# Editing a minibinder against a nucleoside triphosphate pyrophosphatase

The target was a nucleoside triphosphate pyrophosphatase from the PVC group of bacteria, and the binder was a helical miniprotein of 71 residues.

Target sequence: MRKKLILASGSPRRAKILASLGIPFEVVRTDAEEVSWPHDPVRTVEENARAKGAAARKLFPSPDVDILSADTIVWHAGRIYGKPRDLDEARRFLGELSGNTHVVYTAVALNGAVRVEESHVTFRKLTDALLEDYVARVRPTDRAGAYDIDESGDLIVSHWEGSYENIMGLPVEPLREWGLV

Starting binder: MSEEEKREEYQDLLFELLEMAQEDEDDELFSFLSDEFANPPEDEEELNRRLEEVKKKYEAALERRRRRRAQ

The predicted pose of the binder on its target:
């Protein structure tokens, strides 16, 4: 019998990945304060994933409960792109990423152990019309870099290297290495 | 509709509801979804029942969103 698994995230994309792997889990929200190390994207995602896991552990202190948490950022031109504040910022993010290759870092934490994965994503050159259509359709304020590769991603992404699931926000290989799948 | 198609529809509705629950900060809906993810339906009879329940939740969530947007 597998231990009870808590996904300490309200992200539907992370829930989708876990469900596709056939793993039962509970979802919980945490109010862990997110931090930013503007010059250190790896440290940023590691600390945030760990903080979310620690907050969930306070709610579920039993060692018989596995706690999985994650944090995702987009890194481009020396800048971290988190969740845009509104649709205007989402448009600005997409315009800055247009025609460029950026890095997606996701940290996943299981019971305090942390892994960071990176993927490289190249955007098509986005016309103003496509950008407006994408923002209106997707309304991408709840995702890093103002986009979701799994939601009309073929409109904006030319190609990627690395884990697709990492770009979505939950890399699977660390989960396999930890024995969750 | 095949069992596979029903399972896909059921999961898609759960993900859409989770997005709504997160955006709307709907604790009751979030708790319902947590139970659904933790206890997947084991056979087609249970899947049918769960799918009907989830569809009702989905329609209710859309209706609440329509009322908020109209105000």
């Amino acid at each position: 019998m597998r231990k009870k698994l808590i996904l300490a995230s309200g992200s539907p994309r992370r829930a989708k990945i876990l469900a596709s792997l056939g793993i039962p889990f509970e979802v919980v929200r945490t109010d862990a304060e997110e931090v930013s190390w503007p010059h250190d994207p790896v440290r940023t995602v590691e600390e945030n994933a760990r903080a979310k896991g620690a907050a969930a552990r306070k709610l579920f202190p039993s060692p018989d409960v596995d706690i999985l948490s994650a944090d995702t950022i987009v890194w481009h031109a020396g800048r971290i792109y988190g969740k845009p504040r509104d649709l205007d910022e989402a448009r600005r993010f997409l315009g800055e990423l247009s025609g460029n290759t950026h890095v997606v870092y996701t940290a996943v934490a299981l019971n305090g152990a942390v892994r960071v994965e990176e993927s490289h994503v190249t955007f098509r050159k986005l016309t103003d019309a496509l950008l407006e259509d994408y923002v209106a359709r997707v309304r991408p304020t709840d995702r890093a870099g103002a986009y979701d590769i799994d939601e009309s991603g073929d409109l904006i992404v030319s190609h990627w290297e690395g884990s697709y699931e990492n770009i979505m926000g939950l890399p699977v290989e660390p989960l396999r290495e930890w024995g969750l799948v | 509709m095949s069992e596979e198609e029903k399972r896909e529809e059921y999961q898609d509705l759960l993900f859409e509801l989770l997005e709504m629950a997160q955006e709307d900060e709907d604790d009751e809906l979030f708790s319902f979804l947590s139970d659904e993810f933790a206890n997947p339906p084991e056979d087609e009879e249970e899947l049918n029942r769960r799918l009907e329940e989830v569809k009702k939740k989905y329609e209710a969530a859309l209706e609440r969103r329509r009322r908020r947007r109209a105000q």

The site on the target comprised a helix (Pro12, Ala15, Lys16, Ala19), a strand with its flanking residues (Pro24 to Arg29), and loops bearing Gly10, Asp142 and Arg143. All structures were predicted, and every statement about binding was inferred from them without measurement.

## The binder's helices and the target's Gly10 loop

Step 1 changed binder Lys57, in helix 3 and without lasting target contact, to Glu. The variant was strongly disfavored by the calculation and could not be placed reliably on the target. Interface contacts did not explain this.

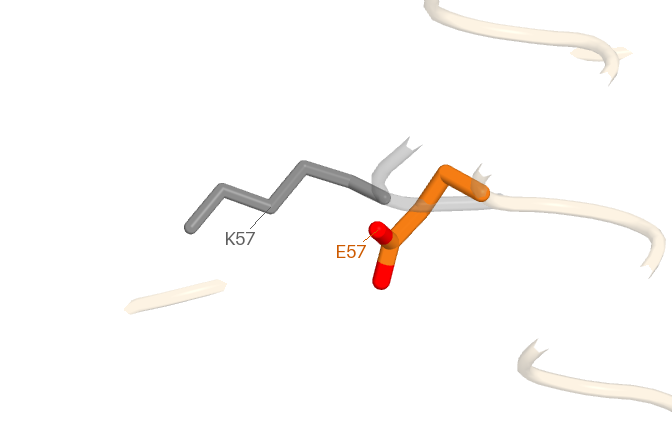
Lys57 to Glu, with no target residue near enough to draw; close-ups show old side chains in gray, new ones in orange and target residues in blue. These views use one predicted model apiece and draw its polar contacts as dashes; only those that persist from model to model count as bonds in the text.

Step 2 changed binder Leu18, which rested against target Pro12, to Thr. It came out far behind the starting design in the prediction. No dependable binding mode emerged, perhaps because the shorter, more polar Thr covered this nonpolar spot poorly.

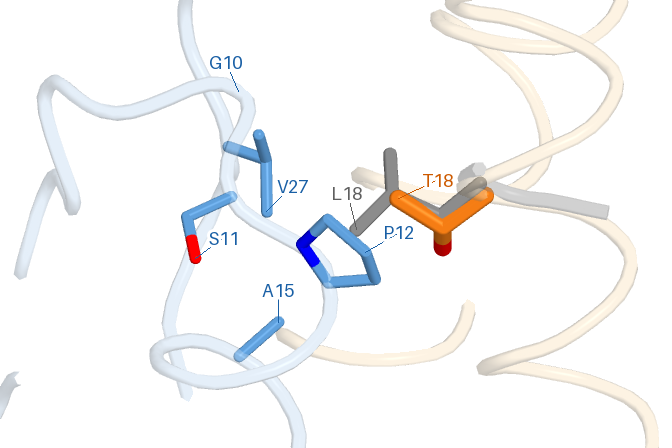
Leu18 to Thr, near target Gly10, Pro12, Ala15 and Val27.

Step 3 changed binder Gln22, which touched target Gly10 and Arg29, to Asp. The variant was predicted to bind better and became the running best. Asp22 retained Gly10, while binder Glu25 reached target Arg29 and binder Ser34 met target Glu26. Binder Leu18, Phe37 and Pro40 each lost an interaction. Added negative charge near the target's Arg29 may have helped.

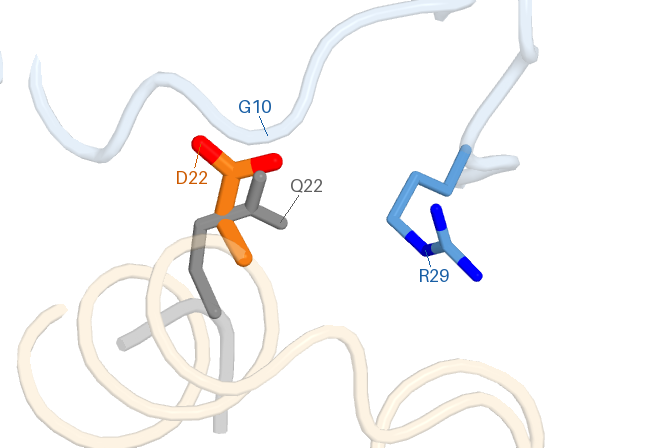
Gln22 to Asp, with target Gly10 and Arg29.

## The target's strand, helix and Asp142 loop

Step 4 changed binder Ser34 to Ala. Ser had touched target Glu26 and Val27 and hydrogen-bonded to the latter's backbone. The edit was expected to hurt greatly. Ala kept both neighbors but lacked the hydroxyl, suggesting that the hydrogen bond mattered.

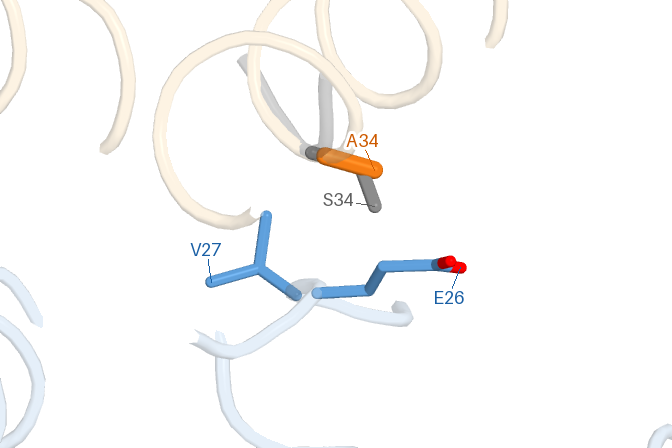
Ser34 to Ala, beside target Glu26 and Val27.

Step 5 changed binder Glu16, which had no persistent target partner, to Lys. The prediction was essentially unchanged, and the edit was not kept. Lys found no partner either, although binder Phe37 regained a backbone hydrogen bond with target Phe25.

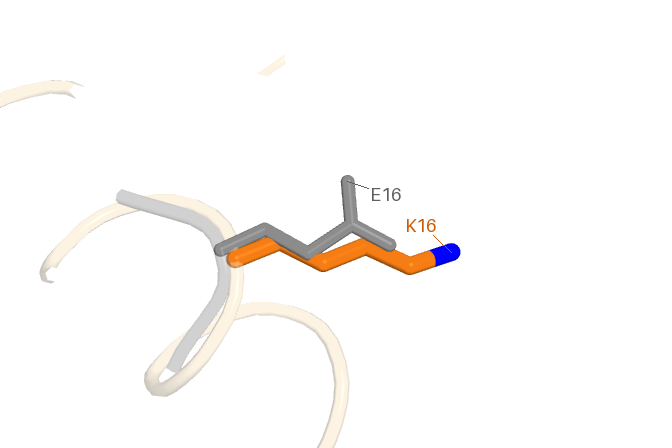
Glu16 to Lys, with no target residue in drawing range.

Step 6 changed binder Phe15 to Tyr, Glu19 to Gln, Ala38 to Gly and Val54 to Ala. Phe15 had covered target Ala15, Lys16 and Ala19, and Glu19 had touched target Pro12 and formed a salt bridge with Arg143, close to Asp142. Ala38 had shared a backbone hydrogen bond with target Phe25, while Val54 had no steady partner. The combination was far inferior by the score. Tyr retained only Lys16, Gln traded the salt bridge for a hydrogen bond to Asp142, and Gly lost the backbone bond. Weaker packing and a more flexible backbone were plausible causes.

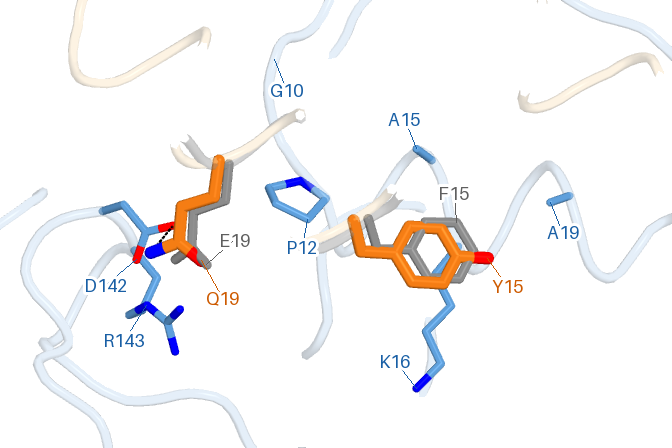
Phe15 to Tyr and Glu19 to Gln, with target Pro12, Ala15, Lys16, Ala19, Asp142 and Arg143.

Step 7 changed binder Leu18, by then against target Gly10, to Glu, and binder Leu33, which grazed target Val27, to Ala. The pair was predicted to bind much worse, and its placement was uncertain. Burying a charge or thinning the binder's core could have been responsible.

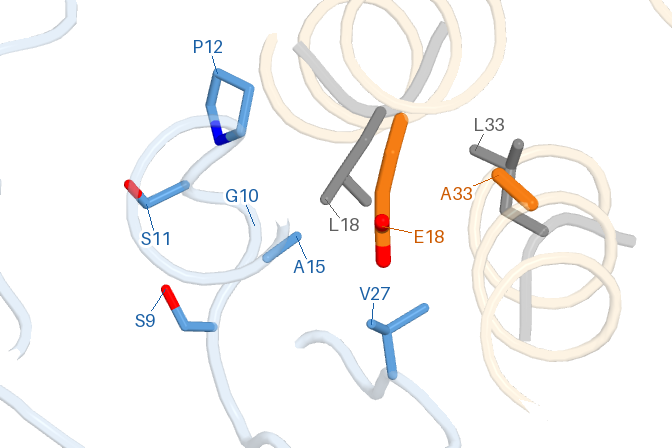
Leu18 to Glu and Leu33 to Ala, overlaid on the earlier design's pose near target Gly10, Pro12 and Val27.

Step 8 changed binder Gln11 to Tyr and Glu19 to Gln. The former had only brushed target Ala19; the latter had sat by target Pro12, Asp142 and Arg143. This variant came out ahead in the prediction, and both edits were carried forward. Tyr settled against Ala19, and Gln hydrogen-bonded to Asp142. Better packing and relief of charge repulsion may have outweighed the lost salt bridge, though neither edit was tested alone.

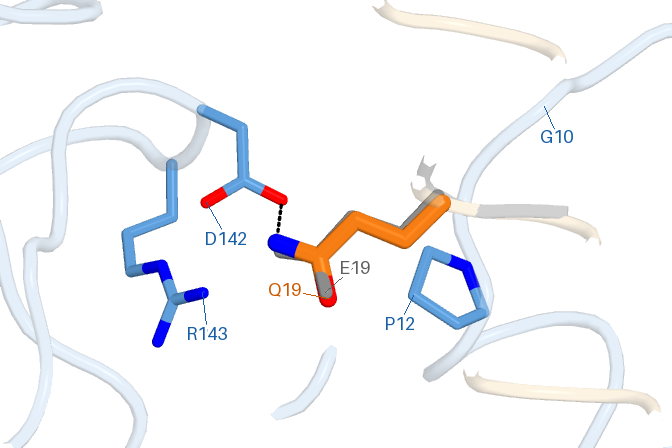
Glu19 to Gln, with target Gly10, Pro12, Asp142 and Arg143.

## The rim and center of the interface

Step 9 changed binder Glu28, which lacked stable target contact, to Asp. The variant was about level by the score and was not adopted. Asp preserved the charge and likewise stayed off the target.

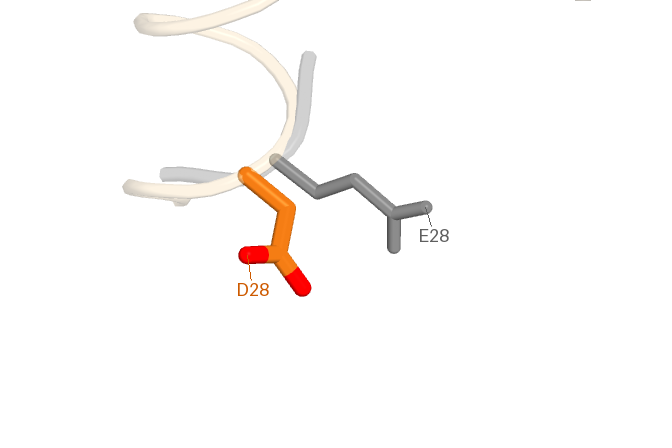
Glu28 to Asp, with no target residue close enough to show.

Step 10 changed binder Leu18 to Trp, Gln19 to Glu, Asp22 to Tyr and Ala38 to Phe. Leu18 and Asp22 had touched target Gly10, Gln19 had met target Pro12 and Asp142, and Ala38 had bonded to target Phe25. The calculation heavily disfavored the set and gave no trustworthy complex. The large rings may have crowded the interface.

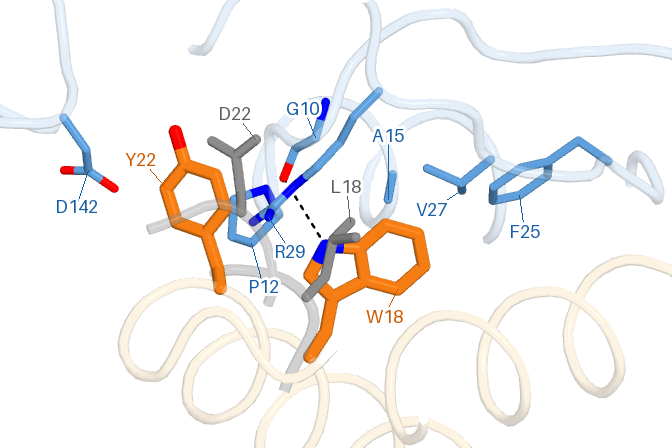
Leu18 to Trp and Asp22 to Tyr, around target Gly10, Pro12, Val27 and Arg29.

Step 11 changed binder Phe15, which lay over target Ala15, Lys16 and Ala19, to Leu, and binder Pro40, then beside target Pro24, to Arg. Predicted binding was much worse. Leu contacted target Pro12 in place of Ala19, whose backbone accepted a hydrogen bond from Arg. Losing the broad ring or the proline's rigidity may have cost more than this bond supplied.

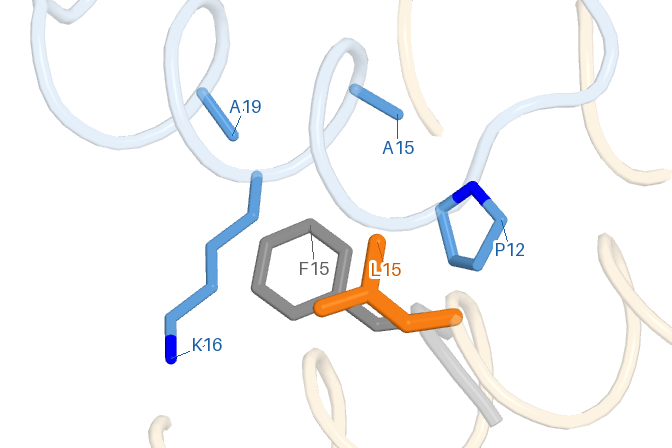
Phe15 to Leu, against target Pro12, Ala15, Lys16 and Ala19.

Step 12 changed binder Met20 to Ile, Asp35 to Tyr, Glu36 to His and Lys57 to Glu, all at positions without steady target contact. The result was superior by the score, and all four edits entered the running best. None of the new residues engaged the target, although binder Leu18 gained target Val27, so the cause remained unclear. Glu57, disfavored alone in the starting design, was tolerated in this setting.

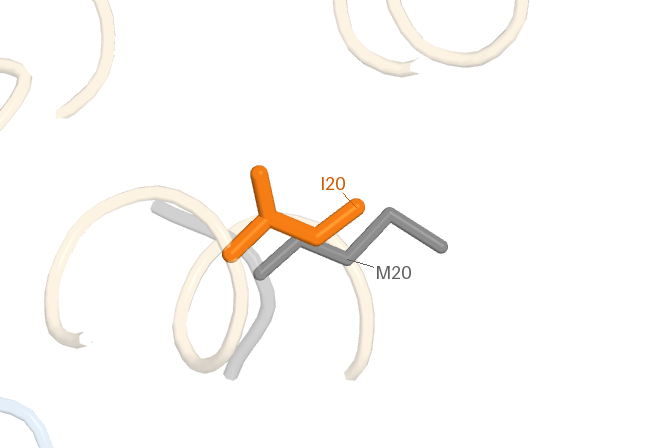
Met20 to Ile, with no target residue near enough to appear.

## The surface between target Pro12 and Arg29

Step 13 changed binder Leu18 to Tyr, Glu25 to Asp, Phe30 to Arg and Ser34 to Ala. Together the old residues had covered target Gly10 and Glu26 through Arg29. The variant fell far behind in the prediction, and the binder shifted. Tyr hydrogen-bonded to the Gly10 backbone, Asp and Ala lost touch with the target, and binder Asp27 lost its salt bridge to target Arg29. The new Arg lay near Arg29, so repulsion may have contributed.

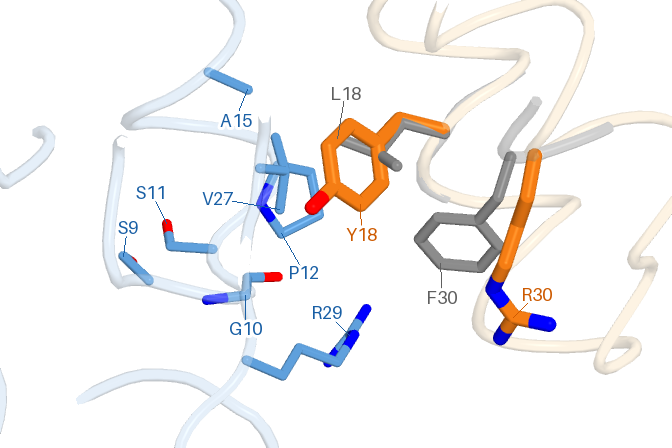
Leu18 to Tyr and Phe30 to Arg, with the old binder overlaid on the new pose near target Gly10, Pro12, Ala15 and Arg29.

Step 14 changed binder Phe15 to Thr, Leu18 to Phe, Glu25 to Pro and Ala38 to Met. Their respective target partners had been the helix, Gly10 with Val27, Arg29, and Phe25. Together the edits were expected to hurt severely. Phe and Met broadened their contacts, but Thr touched only target Pro12, Pro scarcely reached Arg29, and the salt bridge to Arg29 passed from binder Asp27 to Asp22. The added contacts apparently could not replace the original ones.

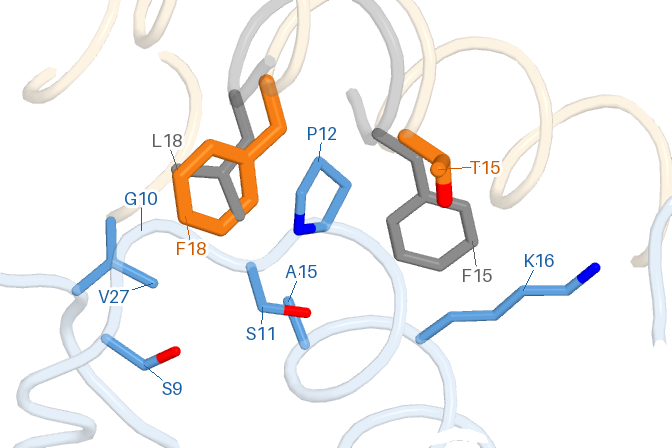
Leu18 to Phe and Phe15 to Thr, with target Gly10, Pro12, Ala15, Lys16 and Val27.

Step 15 changed binder Asp22 to Asn, Glu25 to Trp, Asp27 to Met and Ala38 to Glu. Asp22 had touched target Gly10, Glu25 and Asp27 had engaged target Arg29, and Ala38 had bonded to target Phe25. By the score, the variant was far inferior. It had no well-defined position, possibly because the edits stripped negative charge from around Arg29 and added it near target Glu26.

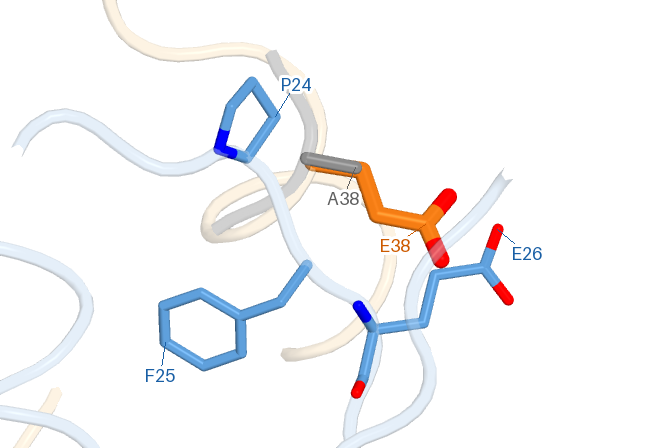
Ala38 to Glu, overlaid on the earlier design's pose beside target Pro24, Phe25 and Glu26.

Step 16 changed binder Leu18 to Asn, Asp22 to Glu, Leu33 to Tyr and Ala38 to Leu. The first three had lain around target Gly10 and Val27, Leu33 only marginally, and Ala38 had bonded to target Phe25. This set was strongly disfavored by the calculation, which found no convincing arrangement. A polar residue at binder position 18 was one possible cause.

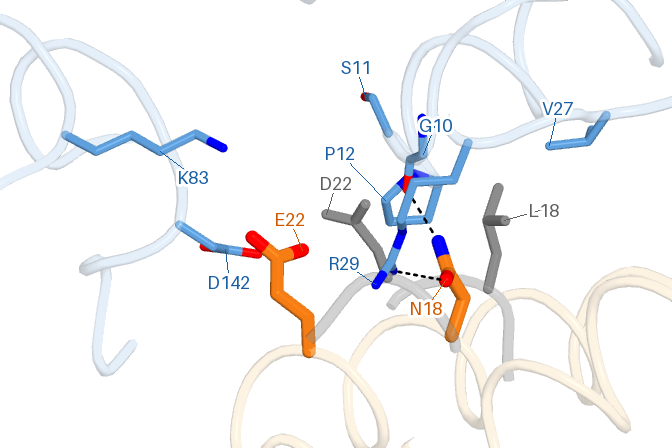
Leu18 to Asn and Asp22 to Glu, near target Gly10, Pro12, Val27 and Arg29.

Step 17 changed binder Phe30, which lay against target Gly10, Val27, Val28 and Arg29, to Tyr. It was predicted to bind about equally well, and Phe was retained. Tyr made the same contacts, suggesting that the ring mattered and the hydroxyl added little.

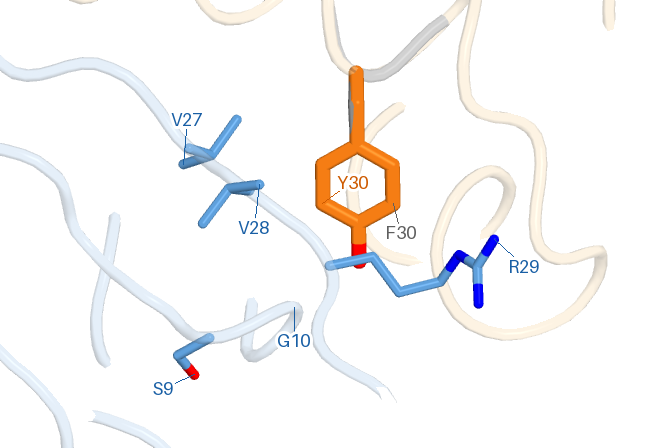
Phe30 to Tyr, with target Gly10, Val27, Val28 and Arg29.

Step 18 changed binder Phe15, still on target Ala15, Lys16 and Ala19, to Leu, and binder Gln19, on target Pro12, to Asn. The pair came out behind in the prediction. Asn kept Pro12, while Leu again exchanged Ala19 for Pro12, consistent with Phe fitting the target helix better, although the edit was not isolated.

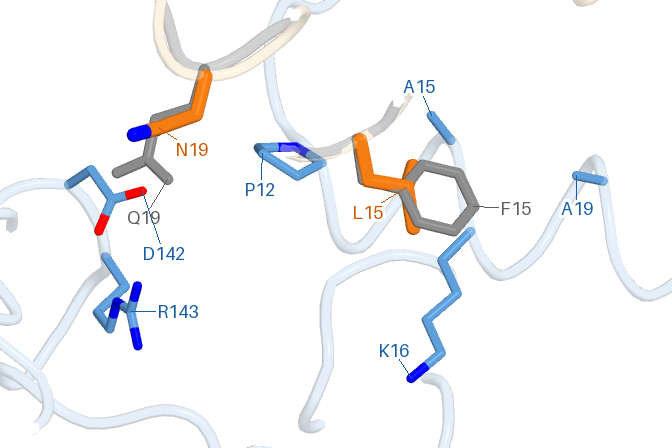
Phe15 to Leu and Gln19 to Asn, with target Pro12, Ala15, Lys16, Ala19 and Asp142.

## The overall interface

The best design came from step 12 and was predicted to bind far better than the start. It carried Gln11 to Tyr, Glu19 to Gln, Met20 to Ile, Gln22 to Asp, Asp35 to Tyr, Glu36 to His and Lys57 to Glu.

Final binder: MSEEEKREEYYDLLFELLQIADEDEDDELFSFLSYHFANPPEDEEELNRRLEEVKKEYEAALERRRRRRAQ

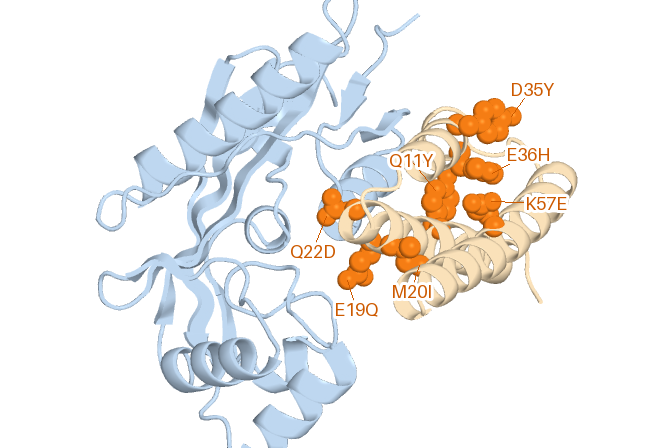
The final complex, with the target in pale blue, the binder in pale orange and side chains that differ from the start as orange spheres.

Against the target helix, the predictions favored aromatic binder residues, Tyr11 and Phe15, together with a neutral Gln19. Around target Gly10 and Val27, they favored binder Leu18, a short acidic Asp22, and Phe or Tyr at position 30, with binder Glu25 and Asp27 meeting target Arg29. Along the strand, the preferred binder hydrogen-bonded to the backbone of target Val27 through Ser34, and to that of target Phe25 through the backbones of Phe37 and Ala38.

The predictions argued most directly against removing the binder's Ser34 hydroxyl or putting Thr at position 18. Every variant that replaced binder Phe15, Leu18 or Ala38, placed Arg at position 30, or removed the acids facing target Arg29 was also disfavored, though that evidence came mostly from combined edits.